# Side-chain swaps in a minibinder for 7-cyano-7-deazaguanine reductase

The target is a bacterial NADPH-dependent 7-cyano-7-deazaguanine reductase.

Target sequence: MAALTPSKTIESFPNPHPDNTYTIQFSTQEFTTLCPLTGQPDFASIHVEYCPGEKCLESKSIKQFLWSFRDEGNFHEDVTNLILNEMVRACQPKWMVVTGHFNARGGIDFIIKARHDAK

Starting binder sequence: QNDFDEGDDADALVIRIFVDVENPREFLREHLREYERRAGEGNRLQWRIYREDGLSVLEIKDSFF

Co-folded model of the target and the binder:
């Protein structure tokens, strides 16, 4: 049985349709990181939407990348923007939006949306 | 090809590719080949193609274990 290993390395592959404008979405419901103040886990849904340029994000590496945060302390705003910046660096999209929906105890939801546009 | 009737898999990464082109099945099949080429013994890919709001969508459920 193979197991995924967390990794900060995001892989990409050549866009099979670089001359077209189209949208790719990724989502996961079980993103976890640690609260830097309490050390307790925070849970989130992560949604990524992007228009590829020359490269597309490779799905296994995205899963490994998102898993790599589960044992680290991150504020919600910081980790959402870090995810955006690392994915942008990996595939240089025409645009990308990363949305993190964190469900804080006490009935307060945090929704962090970060956007990158090329040029 | 379709496993979305099997219930929730919270560990899966769900990928959706949205296109508005003349031959969407051929367009999306090239994307699907890239995901299939990179799948290994630790991946299970399940996929479907459908229409949503005038777009053709390739949806891939990529499970790792």

Every structure here is predicted, and every effect on binding is a computed judgment of the modelled interface, not a measurement.

## Step 1: Position 18

The first swap is F to H at position 18, in the binder's first strand. F18 makes a backbone hydrogen bond with target T23 and rests against T23 and Q25.

Predicted affinity is about the same, so the starting binder remains the parent sequence. H18 keeps the backbone bond and hydrogen-bonds to target Q25, which may offset the packing lost at T23.

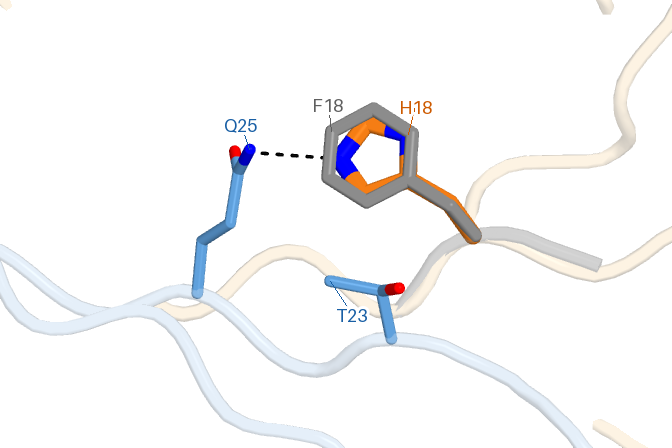
F to H at position 18 near target T23 and Q25, with the old side chain gray, the new one orange and target residues blue. Only one of the repeated predictions is pictured each time, with dashes for its possible hydrogen bonds; the text goes by what most predictions agree on, which may be fewer bonds.

## Step 2: Position 27

In the binder's first helix, the swap is F to Q at position 27. F27 lies against target H17, N20 and Y22, and its backbone hydrogen-bonds to H17.

The variant ranks level with the parent sequence and is set aside. Q27 still touches target H17 and hydrogen-bonds to N20, apparently a fair exchange for the ring's broader contact.

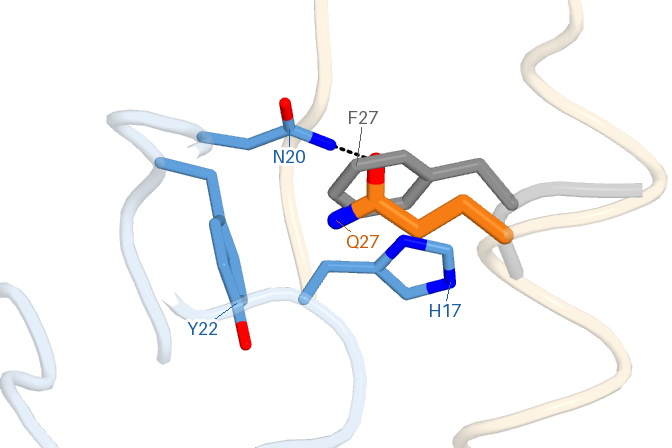
F to Q at position 27, beside target H17, N20 and Y22.

## Step 3: Position 64

Next comes F to M at position 64, in the binder's tail, where F64 contacts target L4, K60 and K63.

The swap is computed to be favorable and enters the parent sequence. M64 lies against target K63 and W67, while binder L13 and D62 gain contact with K63, the latter through a salt bridge. Flexible methionine may let this region settle better than a rigid ring does.

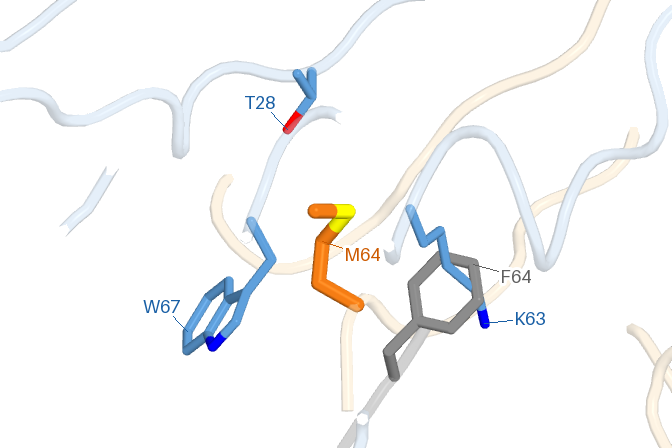
F to M at position 64 near target T28, K63 and W67, with the old binder laid onto the new pose.

## Step 4: Position 16

This step swaps R to G at position 16, whose backbone pairs with target Q25 in the middle of the first binder strand.

Predicted affinity is far lower, and the swap is dropped. The binder can no longer be placed reliably. Glycine can make the same backbone bonds, but its flexibility probably destabilizes the strand presenting them.

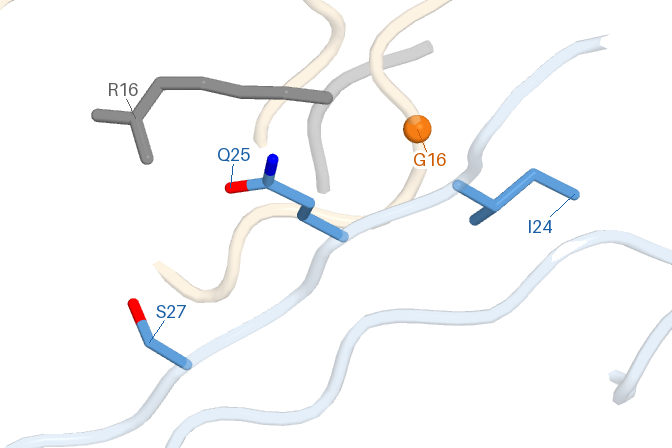
R to G at position 16, with target I24, Q25 and S27.

## Step 5: Position 10

A to Y at position 10 enlarges a binder loop residue that only grazes target Q29 and E30.

The calculation is indifferent, and alanine stays. Y10 leans on target Q29, but this peripheral contact seems to add little.

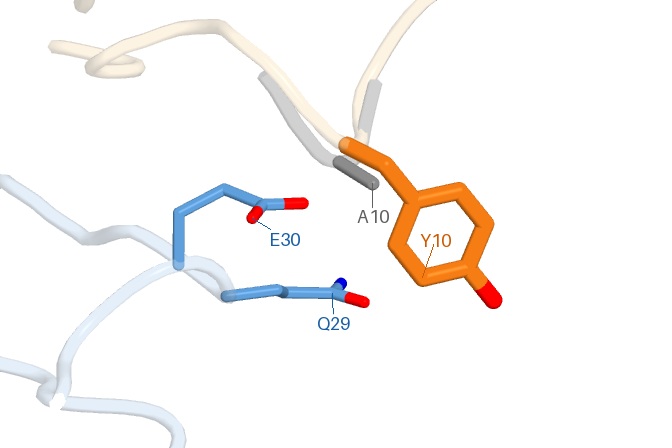
A to Y at position 10, near target Q29 and E30.

## Step 6: Position 30

The swap is E to I at position 30, where the binder's helix meets target P16.

It is strongly disfavored by the calculation and discarded. I30 still touches target P16, but the binder shifts. Its L13 leaves target F26, S59 and I62, and new backbone hydrogen bonds form nearby. The lost hydrophobic packing may be the cost, although the contacts do not explain why the binder moves.

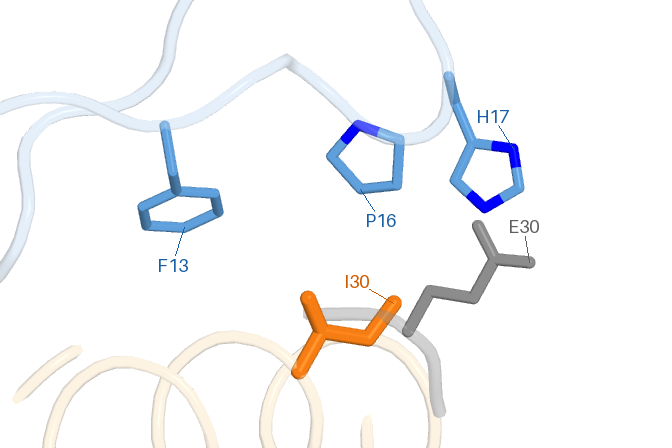
E to I at position 30, with target F13, P16 and H17.

## Step 7: Position 35

Y to F at position 35 removes the hydroxyl from a helix residue that sits against target F13 and S59.

Predicted affinity hardly changes, and tyrosine is retained. F35 touches the same residues, suggesting that the hydroxyl is dispensable.

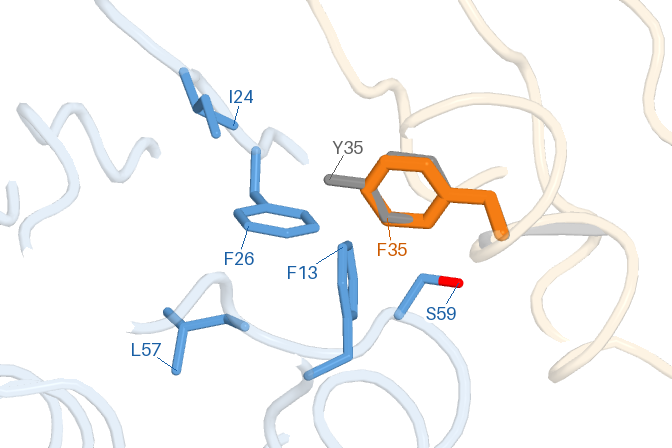
Y to F at position 35, near target F13, F26 and S59.

## Step 8: Positions 11, 14, 35 and 62

Four swaps come together: D to R at position 11, V to E at position 14, Y to F at position 35 and D to Q at position 62. Beforehand, D11 skims target E30, V14 pairs with the backbone of target S27, Y35 contacts target F13 and S59, and D62 forms a salt bridge with target K63.

The combination ranks far lower and is abandoned. R11 touches target E30, E14 keeps the pairing, F35 loses target F13, and Q62 trades the salt bridge for a hydrogen bond to target S59. Losing the charge pair or the strand-favoring valine could matter, but neither change is isolated.

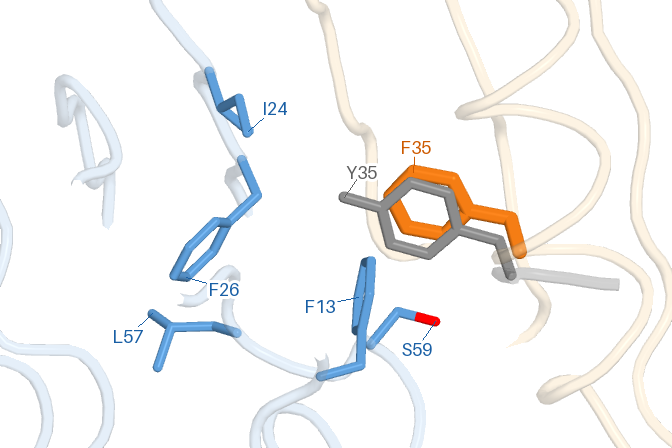
Y to F at position 35 within the combined variant, near target F13, F26 and S59.

## Step 9: Position 35

Y to M at position 35 replaces the ring lying against target F13 and S59 with a flexible chain.

This is computed to be unfavorable, so tyrosine stays. M35 loses target F13 and scarcely reaches S59. Since phenylalanine alone is tolerated, the site appears to prefer a broad aromatic surface.

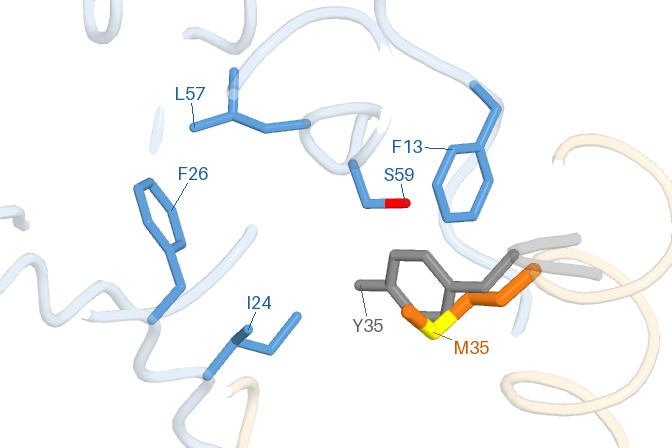
Y to M at position 35, with target F13, F26 and S59.

## Step 10: Position 15

Back in the first strand, the swap is I to Q at position 15. I15 nestles against target F26.

Predicted affinity is much lower, and the parent sequence stands. Q15 contacts target I24 instead. A polar amide probably pays to shed water among these hydrophobic residues, and glutamine also favors a strand less than isoleucine does.

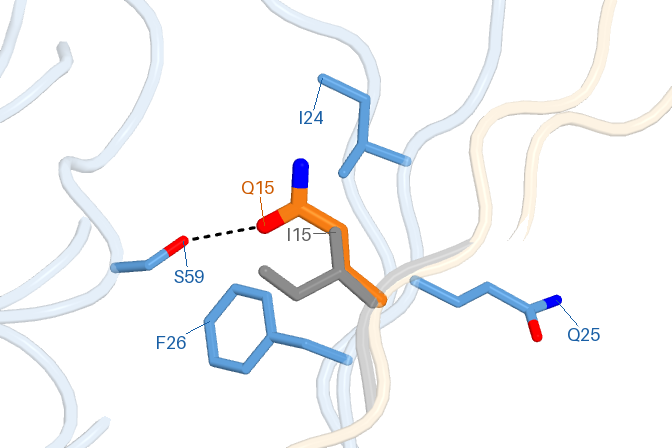
I to Q at position 15, beside target I24, Q25, F26 and S59.

## Step 11: Positions 1, 8, 35 and 38

This step combines Q to R at position 1, D to L at position 8, Y to F at position 35 and R to L at position 38. Q1 and D8 have no lasting target contacts, Y35 touches target F13 and S59, and R38 touches target E58.

The calculation heavily disfavors the set, which is not kept. No dependable binding geometry emerges, so contacts cannot explain the result. Leucine beside acidic target E58 is one possible cause.

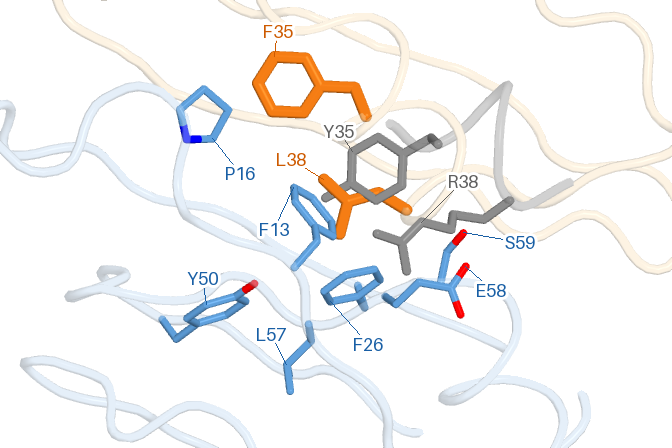
R to L at position 38 and Y to F at position 35, laid onto the earlier design's pose near target F13, E58 and S59.

## Step 12: Positions 8, 11, 12 and 18

The swaps are D to Q at position 8, D to V at position 11, A to S at position 12 and F to L at position 18. D8 has no regular partner, D11 brushes target E30, A12 brushes target S27 and T28, and F18 covers target T23 and Q25.

The ranking is essentially unchanged, and none is carried forward. V11 reaches target L66, the S12 backbone hydrogen-bonds to target T28 and E30, and L18 preserves the old contacts. These gains may be cancelled by losses, including binder L13's contact with target F26.

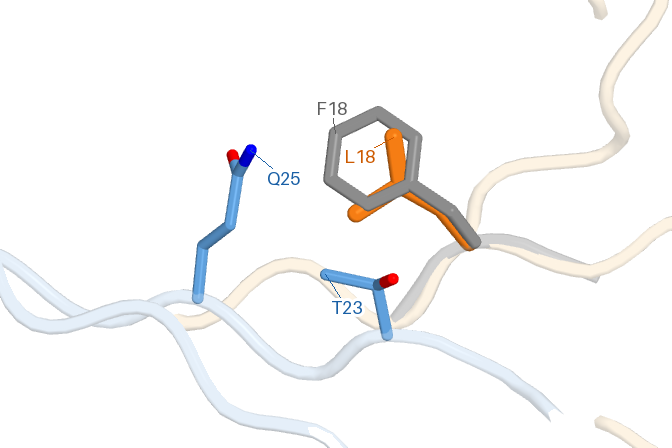
F to L at position 18, with target T23 and Q25.

## Step 13: Position 31

H to L at position 31 alters a helix residue that contacts target P16 and Y22 and hydrogen-bonds to the latter.

Predicted affinity is higher, and L31 joins M64 in the parent sequence. Leucine gives up the hydrogen bond but fits against target P16, H17 and Y22. Among these rings, nonpolar packing is probably worth more than a hydrogen bond that competes with water.

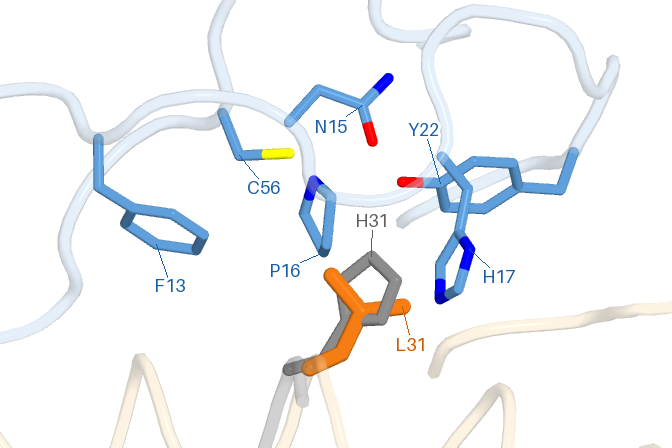
H to L at position 31, among target F13, P16, H17 and Y22.

## Step 14: Position 38

The swap is R to S at position 38. In the current parent sequence, R38 stretches along target F13 and E58.

The effect is computed to be neutral, so arginine remains. S38 loses target F13 but hydrogen-bonds to E58 and the backbone of K60. Short polar contacts appear able to replace the long side chain.

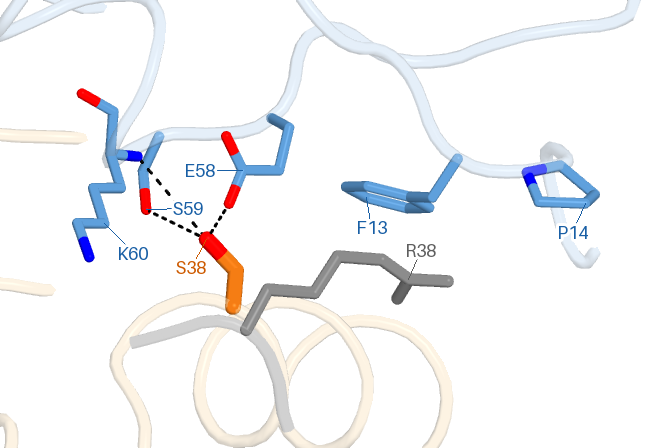
R to S at position 38, near target F13, E58, S59 and K60.

## Step 15: Positions 16, 21, 30 and 34

Here R to G at position 16 accompanies V to Q at position 21, E to F at position 30 and E to Y at position 34. R16 pairs with target Q25, V21 just reaches target N20, binder E30 hydrogen-bonds to target H17, and E34 rests on target F13.

The variant ranks far below the parent sequence and is dropped. G16 keeps its pairing, Q21 hydrogen-bonds to target N20, F30 meets target P16 and Y34 stays on target F13. However, binder F27 and L31 lose contacts around target H17. Step 4 makes glycine a suspect, though the other swaps may contribute.

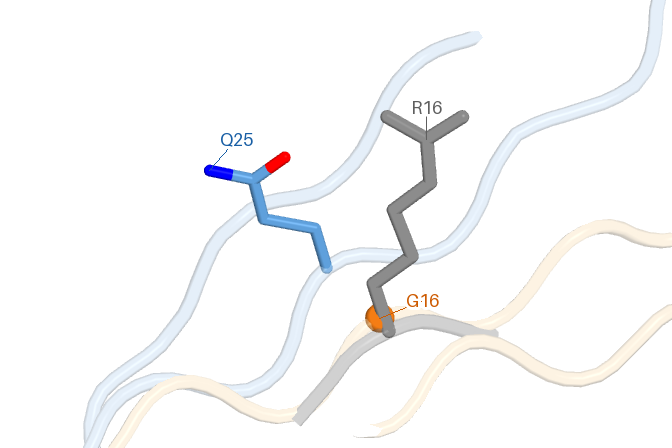
R to G at position 16, opposite target Q25.

## Step 16: Position 30

E to P at position 30 replaces the binder glutamate that touches and hydrogen-bonds to target H17.

Predicted affinity holds steady, and the parent sequence is unchanged. P30 sits against target P16, while binder L31 exchanges target H17 for F13. Proline often disrupts helices but seems to be accommodated here. The contacts do not explain its contrast with isoleucine, which also touches target P16, albeit in an earlier parent sequence.

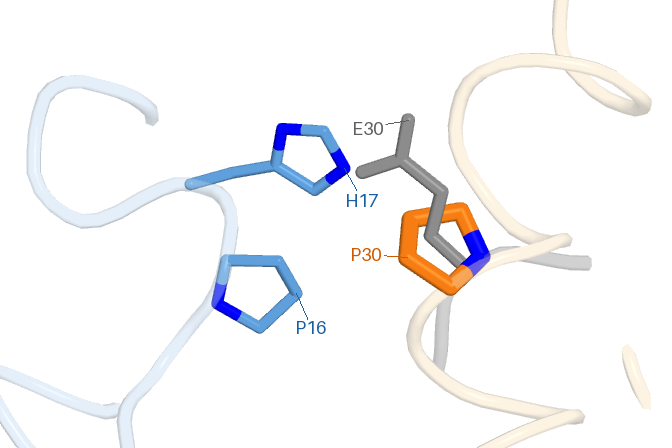
E to P at position 30, beside target P16 and H17.

## Step 17: Position 17

I to V at position 17 shortens a strand residue lying against target Y22 and I24.

The two versions rank alike, and isoleucine stays. V17 keeps both contacts, so a smaller branched hydrophobic residue appears sufficient.

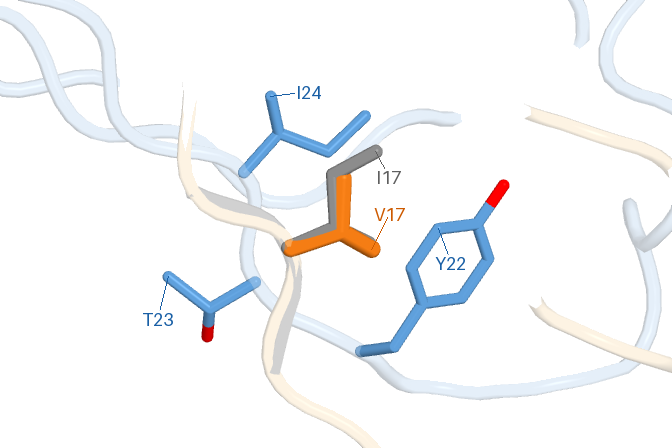
I to V at position 17, with target Y22, T23 and I24.

## Step 18: Position 50

Y to R at position 50 changes a residue in the binder's second strand with no consistent target contact.

The calculation shows no preference, and the swap is left out. R50 also finds no steady partner, the likely reason it matters little.

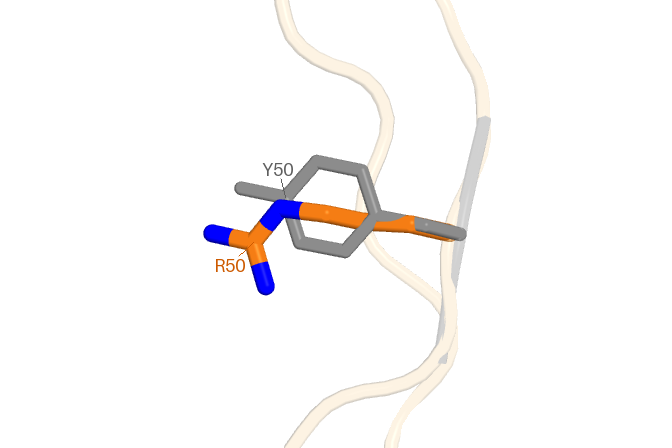
Y to R at position 50, with no target residue close enough to draw.

## Step 19: Positions 11, 17, 30 and 38

This step joins D to G at position 11, I to V at position 17, E to P at position 30 and R to S at position 38. Beforehand, D11 grazes target E30, I17 contacts target Y22 and I24, binder E30 bonds to target H17, and R38 lies along target F13 and E58.

The combination is favored by the calculation, and all four swaps are kept. The G11 backbone hydrogen-bonds to target E30, V17 keeps its partners, and P30 meets target P16. S38 hydrogen-bonds to target E58 and S59 and to the backbone of S59 and K60. Binder L31 also gains target F13, and binder F65 gains target W67.

Glycine may help the loop turn while removing an acid near target E30. It is never tested alone, however, and the three individually neutral swaps may cooperate, so the credit belongs to the set.

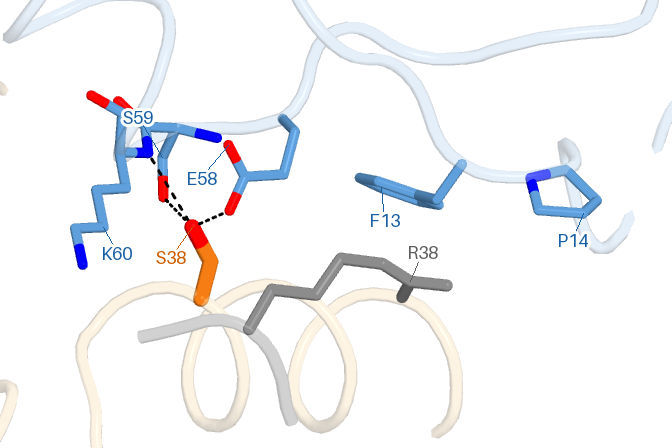
R to S at position 38 within the combined variant, near target E58, S59 and K60.

## The resulting design

The step 19 design is the best overall and ranks far higher than the start. It carries G11, V17, P30, L31, S38 and M64.

Final binder sequence: QNDFDEGDDAGALVIRVFVDVENPREFLRPLLREYERSAGEGNRLQWRIYREDGLSVLEIKDSMF

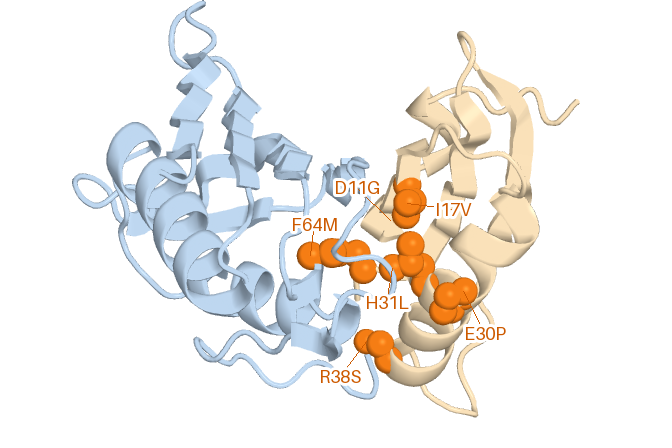
The whole final complex, with the target pale blue, the binder pale orange and side chains that differ from the start as orange spheres.

## What this target wants from a binder

The predictions favor a binder strand whose backbone at positions 14, 16 and 18 pairs with target S27, Q25 and T23. The intervening side chains should be hydrophobic: L13 and I15 against target F26, and isoleucine or valine at 17 against target Y22 and I24. Position 18 is more permissive.

Along the binder helix, the calculations favor leucine at 31 beside target P16 and Y22, and an aromatic ring at 35 beside target F13. Position 38 accepts arginine or serine near target E58, and position 30 accepts glutamate or proline. In the tail, methionine is preferred to phenylalanine at 64, accompanied by a salt bridge from binder D62 to target K63.

The predictions argue against glycine at 16, glutamine at 15, isoleucine at 30 and methionine at 35. Extra peripheral contacts alone offer little predicted affinity, so the priority is to preserve the paired strand and the hydrophobic packing beside it.